Substitutions in a helical minibinder against a DUF6984 family protein

The starting design was a 77-residue minibinder that presented three helices to the strands and adjoining loops of its target, a DUF6984 family protein from Flavobacteriaceae. All structures and binding outcomes described here came from prediction, and none was measured.

Target sequence: MEAKRDLKIEEYQLLENMLKELKEYDFNLNELKVVDMLDGGMGSLYIVNALKTREERKMNKAIIEKQFYDVDDVPISVSINIDTDGNLFELDIWRVDFNPIINFPKYP

Starting binder sequence: NSLIEVILEAMDRMKDPNFKRDFIRAAKEHPKPMFEFLERILKGKEDKEKEKEELSREYGIPLEFLEALIEVVEERQ

A model of the two together, with the target as the first chain:
Amino acid sequence: MEAKRDLKIEEYQLLENMLKELKEYDFNLNELKVVDMLDGGMGSLYIVNALKTREERKMNKAIIEKQFYDVDDVPISVSINIDTDGNLFELDIWRVDFNPIINFPKYP
Amino acid sequence: NSLIEVILEAMDRMKDPNFKRDFIRAAKEHPKPMFEFLERILKGKEDKEKEKEELSREYGIPLEFLEALIEVVEERQ
């Protein structure tokens, strides 16, 4: 089981910039803990919740979804998901050919 | 037209975001079976209906996504 850790700078920036586009959500990203998802090198993150374990939580929906491009022009889809309690649940990153990402997506 | 374009177009047809997430999760765990299926249907081989059901059952890929893949491929032929 992967250990929980703090967000990296690039992860924080991606989350922050995408969430700024949403007016109906106001999440505090400070001191978030995450766990690397073992997803073939795509960089997806599980976002830890203080009150519930991962097994107790259920996905609700992606609240924002954006397409980026890796350095070789292969699309990367990025979704921010919330759980059924409305809390941040996952940063889901998917390079569409299912190879590992080359560069972590940067919000322009 | 690349396999990537077929996948992206099939994803655009999916209305339920849970099907998209379920597909992505299943394909990350078992990428080869999905790509082999795409290669076969692009070449016009085998029984697509039986194969999609086996793929869905065996690897958890949503049937709705596999049906969308078939539709996209058939429209391009």

On binder helix 1, Ile4, Ile7, Leu8 and Met11 covered a nonpolar patch formed by target Val74, Pro75, Trp94 and Val96. On helix 2, Ile24 touched target Trp94, while Lys20, Arg21, Arg25 and Lys28 paired with acidic target residues. Binder Phe23 and Ala27 joined Met34 and Phe35 of helix 3 around target Phe98. Each variant was made from, and compared with, the best binder so far, called the parent sequence.

Changing arginine 21 to phenylalanine in helix 2 left predicted affinity about the same. The arginine had lain against target Met59 and formed a salt bridge with Glu90, whereas the ring touched Met59 and Ala62. Added nonpolar contact may have offset the lost charge pair. The parent sequence was retained.

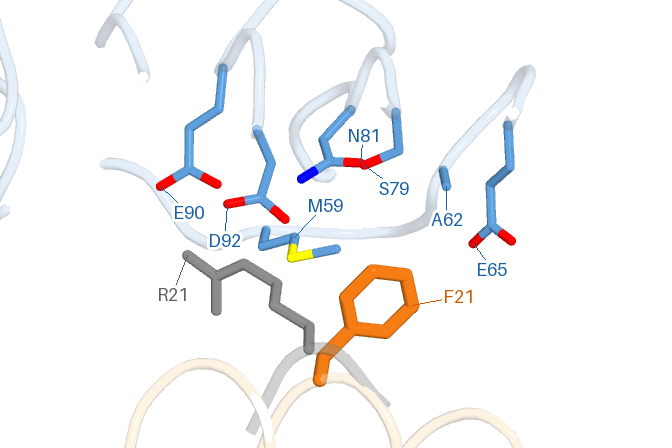
Arginine 21 to phenylalanine near target Met59, Ala62 and Glu90, with the old side chain gray, the new one orange and target residues blue. The close-ups each come from a single predicted structure, whose polar contacts are dashed; some don't hold up in repeat predictions, and the text doesn't count them.

With isoleucine 24 to valine and alanine 27 to threonine, both in helix 2, predicted affinity increased. Val24 still met target Trp94 and Thr27 still met Phe98, although binder Met34 lost its contact with Phe98. One side chain shrank and the other grew, possibly improving the fit against these rings, but the contacts did not explain the gain or assign it to either. This variant became the parent sequence.

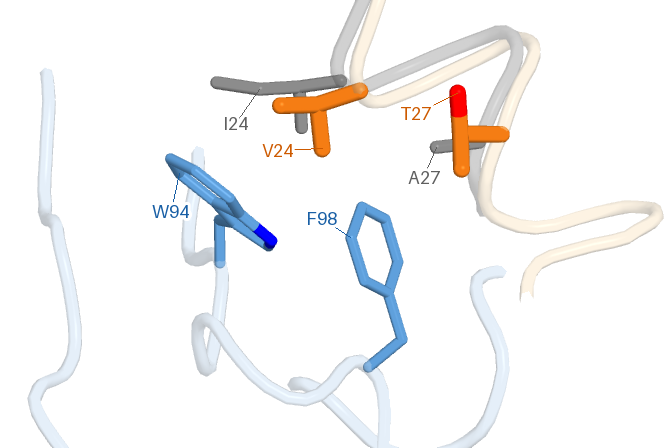
Isoleucine 24 to valine and alanine 27 to threonine beside target Trp94 and Phe98.

A variant combining arginine 21 to tyrosine with proline 31 to tyrosine was far less likely to bind, by the model. It could not be placed reliably on the target. Arg21 had paired with target Glu90, and Pro31, in helix 3, had only grazed Phe98. Since an aromatic ring had been tolerated at position 21, suspicion fell on the bulk at position 31, though neither tyrosine was tested alone. Both were discarded.

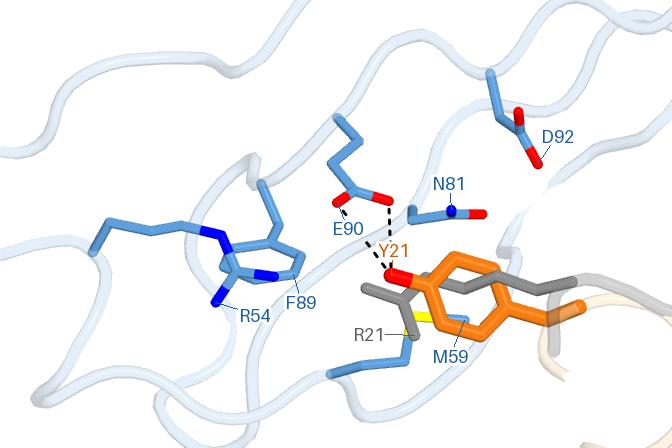
Arginine 21 to tyrosine near target Met59, Glu90 and Asp92.

For lysine 20 to serine, the predicted effect was negative. The lysine had reached from helix 2 to form a salt bridge with target Glu65, while the short, uncharged serine found no lasting partner. This suggested that the charge pair contributed to the interface, and Lys20 was kept.

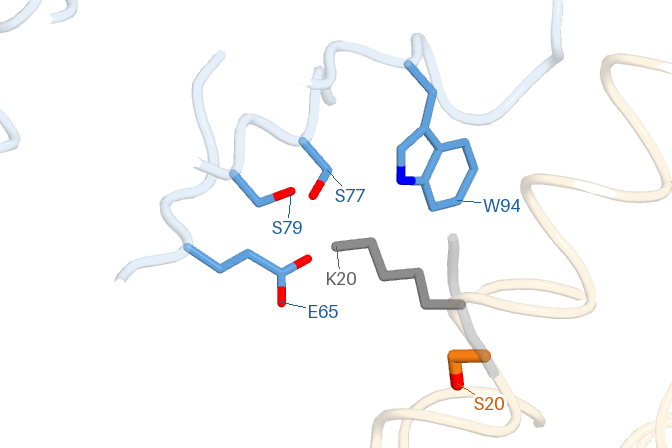
Lysine 20 to serine near target Glu65 and Trp94.

Substituting methionine 11 to tyrosine in helix 1 made predicted affinity much higher. Methionine had contacted only target Trp94. Tyrosine preserved that contact, lay against Glu65 and hydrogen-bonded to it, and binder Met34 returned to target Phe98. A ring tipped with a hydroxyl appeared well suited to a site where an aromatic surface bordered a carboxylate. Tyr11 was carried forward.

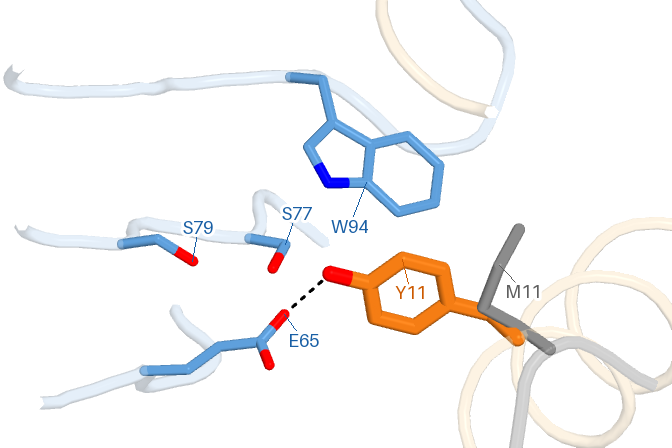
Methionine 11 to tyrosine beside target Glu65 and Trp94.

The next variant carried phenylalanine 19 to isoleucine, arginine 25 to histidine and glutamate 39 to lysine, and its predicted affinity was higher. Binder positions 19 and 39 had no stable target contact before or after. On helix 2, Arg25 had sat near the like charge of target Arg54, whereas His25 hydrogen-bonded to Asp92. Binder Asn18 also gained a hydrogen bond to the backbone of target Asn60. Relief of repulsion was plausible, but no single substitution could be credited. All three entered the parent sequence.

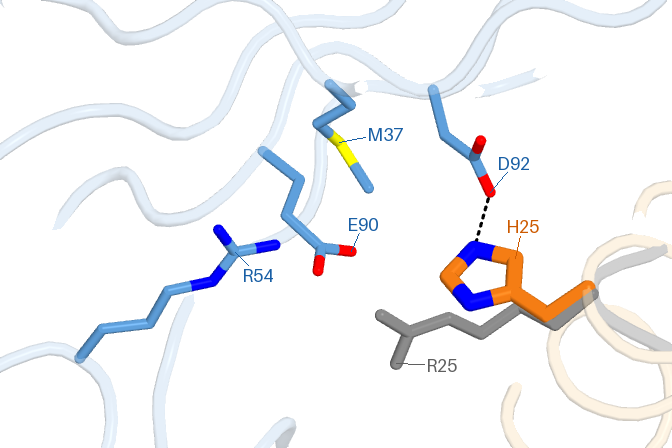
Arginine 25 to histidine among target Arg54, Glu90 and Asp92.

Predicted affinity decreased sharply with tyrosine 11 to leucine and valine 24 to isoleucine. Both new residues touched target Trp94, but leucine could not reproduce the hydrogen bond to Glu65. Along helix 1, Ile4 also lost target Val74 and Pro75, and Ile7 lost Trp94. The result was consistent with the value of Tyr11, although the larger residue at position 24 may have contributed. Neither substitution was kept.

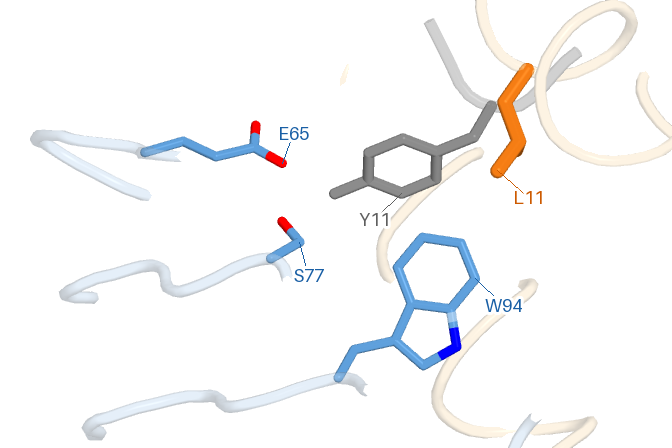
Tyrosine 11 to leucine beside target Glu65 and Trp94.

Isoleucine 7 to valine had an essentially neutral predicted effect. Isoleucine had spanned target Trp94 and Val96 from helix 1, while the shorter valine reached only Val96, and binder Met34 slipped off target Phe98. These contacts seemed dispensable in this setting, but the parent sequence kept Ile7.

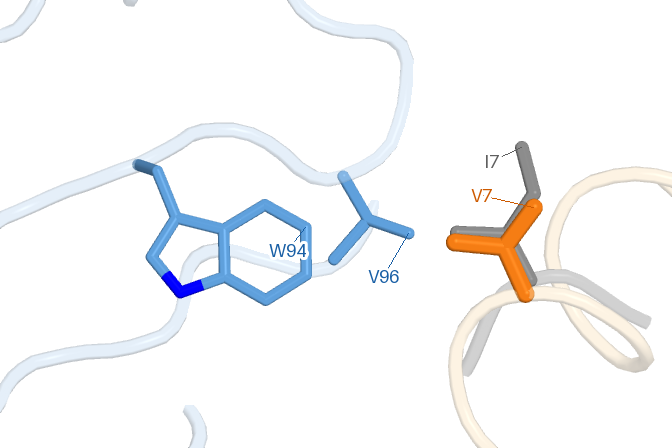
Isoleucine 7 to valine next to target Trp94 and Val96.

The charge reversal lysine 32 to glutamate, in helix 3, left the design about as likely to bind, by the model. Neither side chain engaged the target, which probably explained the tolerance. A few contacts elsewhere lapsed, including the salt bridge from binder Lys28 to target Asp92, without evident cost. The substitution was not adopted.

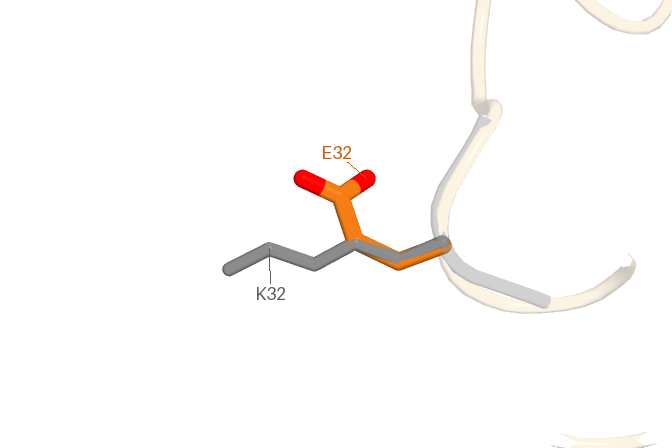
Lysine 32 to glutamate, with no target residue close enough to be drawn.

Predicted affinity was also little changed by phenylalanine 35 to methionine. The ring had rested on target Asp97 and Phe98, whereas methionine only brushed Asp97. This part of helix 3 therefore appeared to contribute little, and the parent sequence stood.

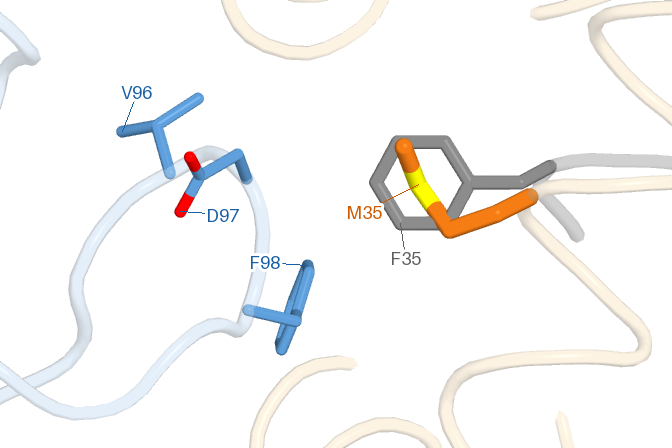
Phenylalanine 35 to methionine near target Asp97 and Phe98.

Together, isoleucine 7 to valine, leucine 8 to lysine and phenylalanine 35 to leucine lowered predicted affinity. Val7 held both of its target partners, but Leu35 scarcely reached Asp97. Lys8 kept target Val96 and traded Pro75 for a hydrogen bond to Gln67. Because Val7 and a smaller residue at position 35 had each been tolerated, a charge beside the nonpolar patch was the likeliest cause, though it was not isolated. The variant was set aside.

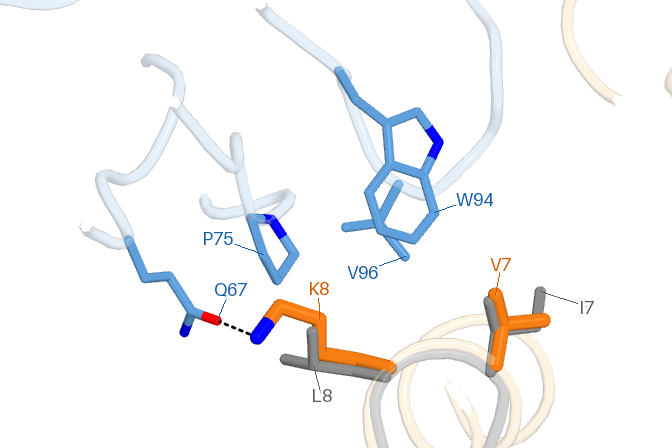
Leucine 8 to lysine and isoleucine 7 to valine near target Gln67, Pro75, Trp94 and Val96.

The predicted effect of tyrosine 11 to asparagine, arginine 21 to tyrosine and threonine 27 to asparagine was strongly negative. None of the new side chains held a target contact. Position 11 lost target Glu65 and Trp94, position 21 lost Met59 and Glu90, and position 27 lost Phe98. The hydrogen bonds from binder Asn18 and His25 disappeared too. The damage was too widespread to attribute to one substitution, and all were rejected.

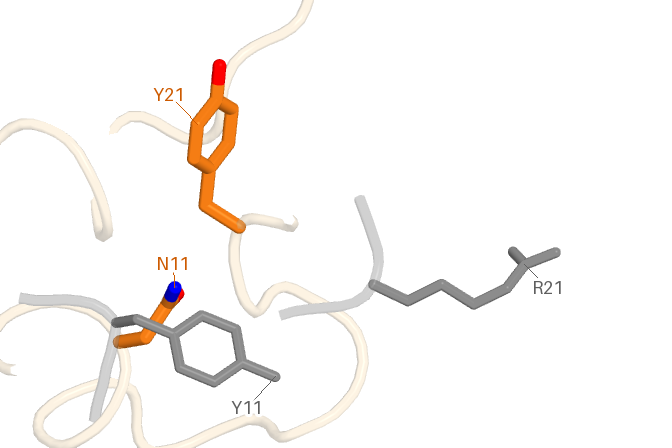
Arginine 21 to tyrosine and tyrosine 11 to asparagine, with the old binder laid onto the new pose and no target residue near enough to draw.

Reverting histidine 25 to arginine made no appreciable difference to predicted affinity. The hydrogen bond to target Asp92 gave way to salt bridges with Glu90 and Asp92, so either residue could serve this acidic patch. This cast doubt on histidine as the sole source of the earlier three-substitution gain. His25 remained in the parent sequence.

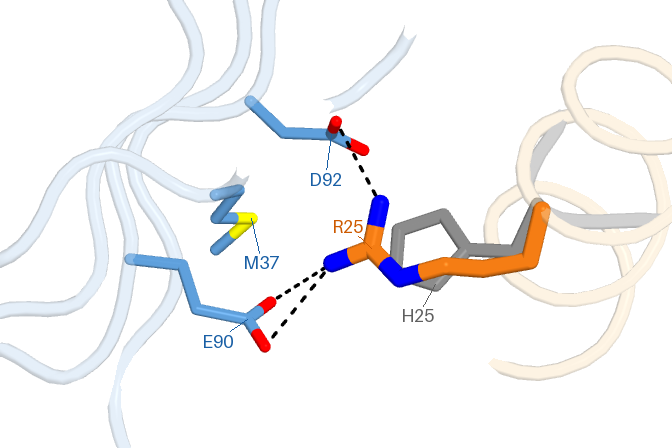
Histidine 25 to arginine near target Met37, Glu90 and Asp92.

Phenylalanine 23 to glutamate made the design much less likely to bind, by the model. The ring had fitted from helix 2 against both target Trp94 and Phe98, while glutamate made only marginal contact with Phe98. The binder shifted, and helix 1 lost contacts, including the hydrogen bond from Tyr11 to target Glu65. A carboxylate was presumably a poor match for this aromatic surface, and Phe23 was retained.

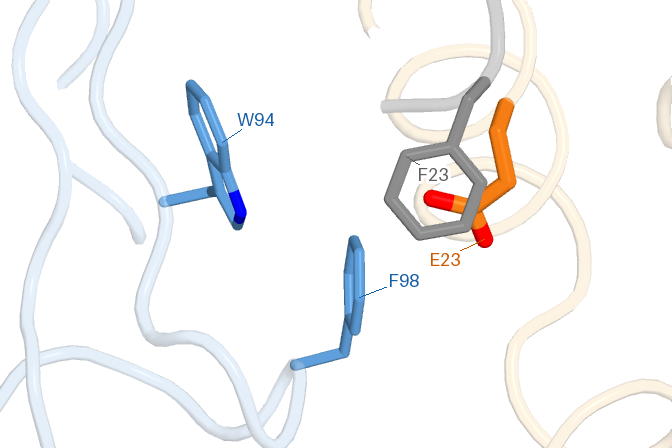
Phenylalanine 23 to glutamate beside target Trp94 and Phe98.

With leucine 8 to methionine, predicted affinity held roughly steady. Methionine stayed on target Val96 and exchanged Pro75 for Trp94. The Pro75 contact thus seemed replaceable when the side chain remained nonpolar and similar in size. The parent sequence was unchanged.

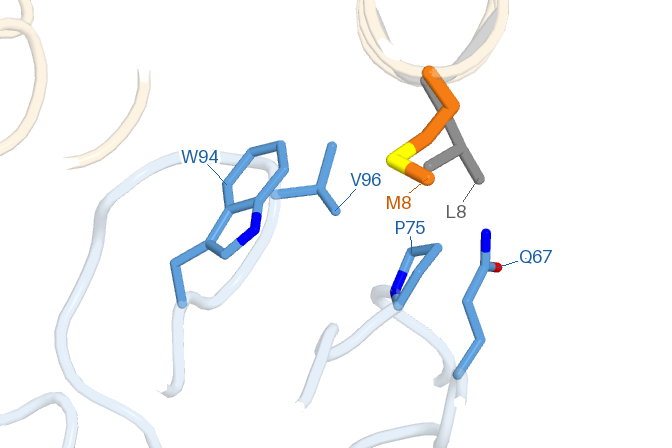
Leucine 8 to methionine near target Pro75, Trp94 and Val96.

A large decrease in predicted affinity followed leucine 8 to serine, proline 17 to glutamine and lysine 28 to methionine. No dependable binding arrangement emerged. In the parent, Leu8 had covered target Pro75 and Val96, and Pro17 had touched Lys61. Lys28 had run alongside target Met42, Trp94 and Phe98, forming salt bridges with Asp39 and Asp92 and hydrogen bonds to Ser44 and the Ile93 backbone. Methionine lacks the amine for that network, a plausible cause, although the other substitutions may have shared in the loss. None was kept.

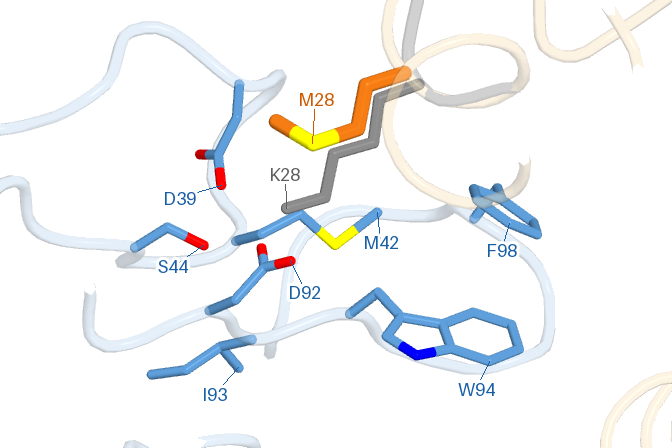
Lysine 28 to methionine, with the variant laid onto the earlier pose, among target Asp39, Met42, Ser44, Asp92, Trp94 and Phe98.

Leucine 8 to phenylalanine, tyrosine 11 to proline and valine 24 to leucine gave much lower predicted affinity. The model could not settle on a placement for this binder. Proline removed the side chain linking target Glu65 and Trp94 and might have distorted helix 1, while the larger residues might have crowded target Val96 and Trp94. These possibilities could not be separated, and the variant was dropped.

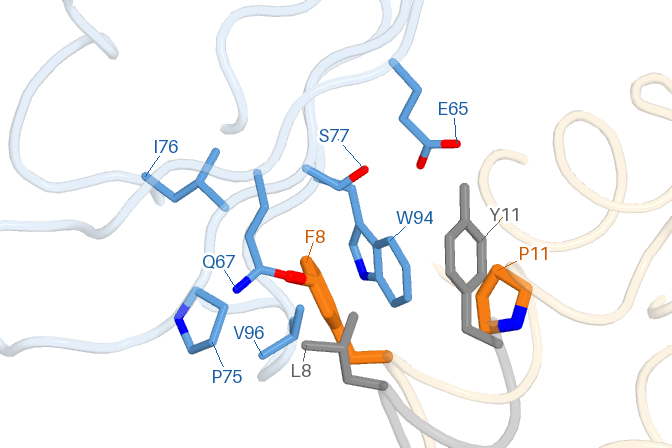
Leucine 8 to phenylalanine and tyrosine 11 to proline near target Glu65, Pro75, Trp94 and Val96.

When phenylalanine 23 to leucine accompanied histidine 25 to asparagine, the predicted effect was strongly negative. Again the binder's position was uncertain. Leucine may have been an inadequate substitute for the ring against target Trp94 and Phe98, and asparagine may have failed to maintain the link to Asp92. Neither was tested alone or carried forward.

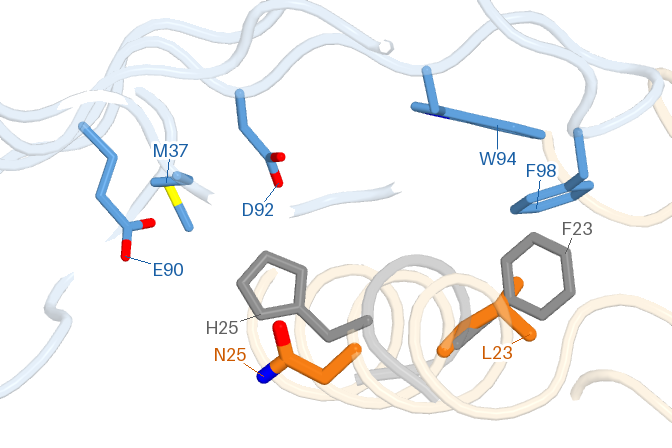
Phenylalanine 23 to leucine and histidine 25 to asparagine, with the variant laid onto the earlier pose, near target Asp92, Trp94 and Phe98.

Predicted affinity was lower for phenylalanine 23 to arginine with methionine 34 to glutamine. Arg23 still contacted target Trp94 and Phe98, perhaps because its long chain and flat guanidinium group could partly imitate a ring. Gln34 lost target Phe98, and binder Ile4 and Ile7 lost Val74 and Trp94, respectively. Added polarity around the aromatic patch probably mattered, though the share of each substitution was unknown. The parent sequence was retained.

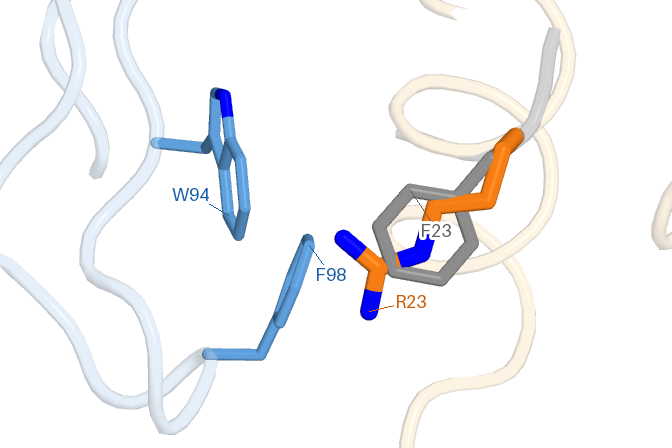
Phenylalanine 23 to arginine beside target Trp94 and Phe98.

The best design overall carried Tyr11, Ile19, Val24, His25, Thr27 and Lys39 in place of the starting residues. Its predicted affinity was much higher than that of the starting design, and its interface was modelled with confidence.

Final binder sequence: NSLIEVILEAYDRMKDPNIKRDFVHATKEHPKPMFEFLKRILKGKEDKEKEKEELSREYGIPLEFLEALIEVVEERQ

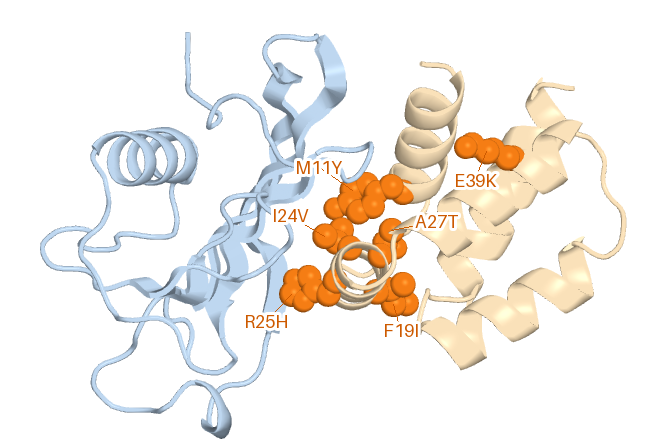
The whole final complex, with the target pale blue, the binder pale orange and side chains that differ from the start as orange spheres.

The predictions favored a binder that covered target Trp94, Val96 and Phe98 with largely nonpolar side chains and met the surrounding carboxylates with positive charges or hydrogen-bond donors. The clearest preferences were for tyrosine at binder position 11, spanning target Trp94 and Glu65, phenylalanine at 23, against Trp94 and Phe98, and lysine at 20, paired with Glu65. Binder Lys28 made an extensive network around target Asp39 and Asp92, though its importance was never isolated. Val24 and Thr27 were favored as a pair.

Medium-sized nonpolar residues suited binder positions 7 and 8, and either histidine or arginine suited position 25. Position 21 accepted phenylalanine, 32 accepted glutamate and 35 accepted methionine, all without predicted gain. The predictions argued against an acid at position 23 and against trimming Lys20 to serine. With less certainty, because the substitutions came in combination, they also disfavored replacing Tyr11 or Lys28, placing polar residues at positions 8 or 34, and adding bulk at 24 or 31.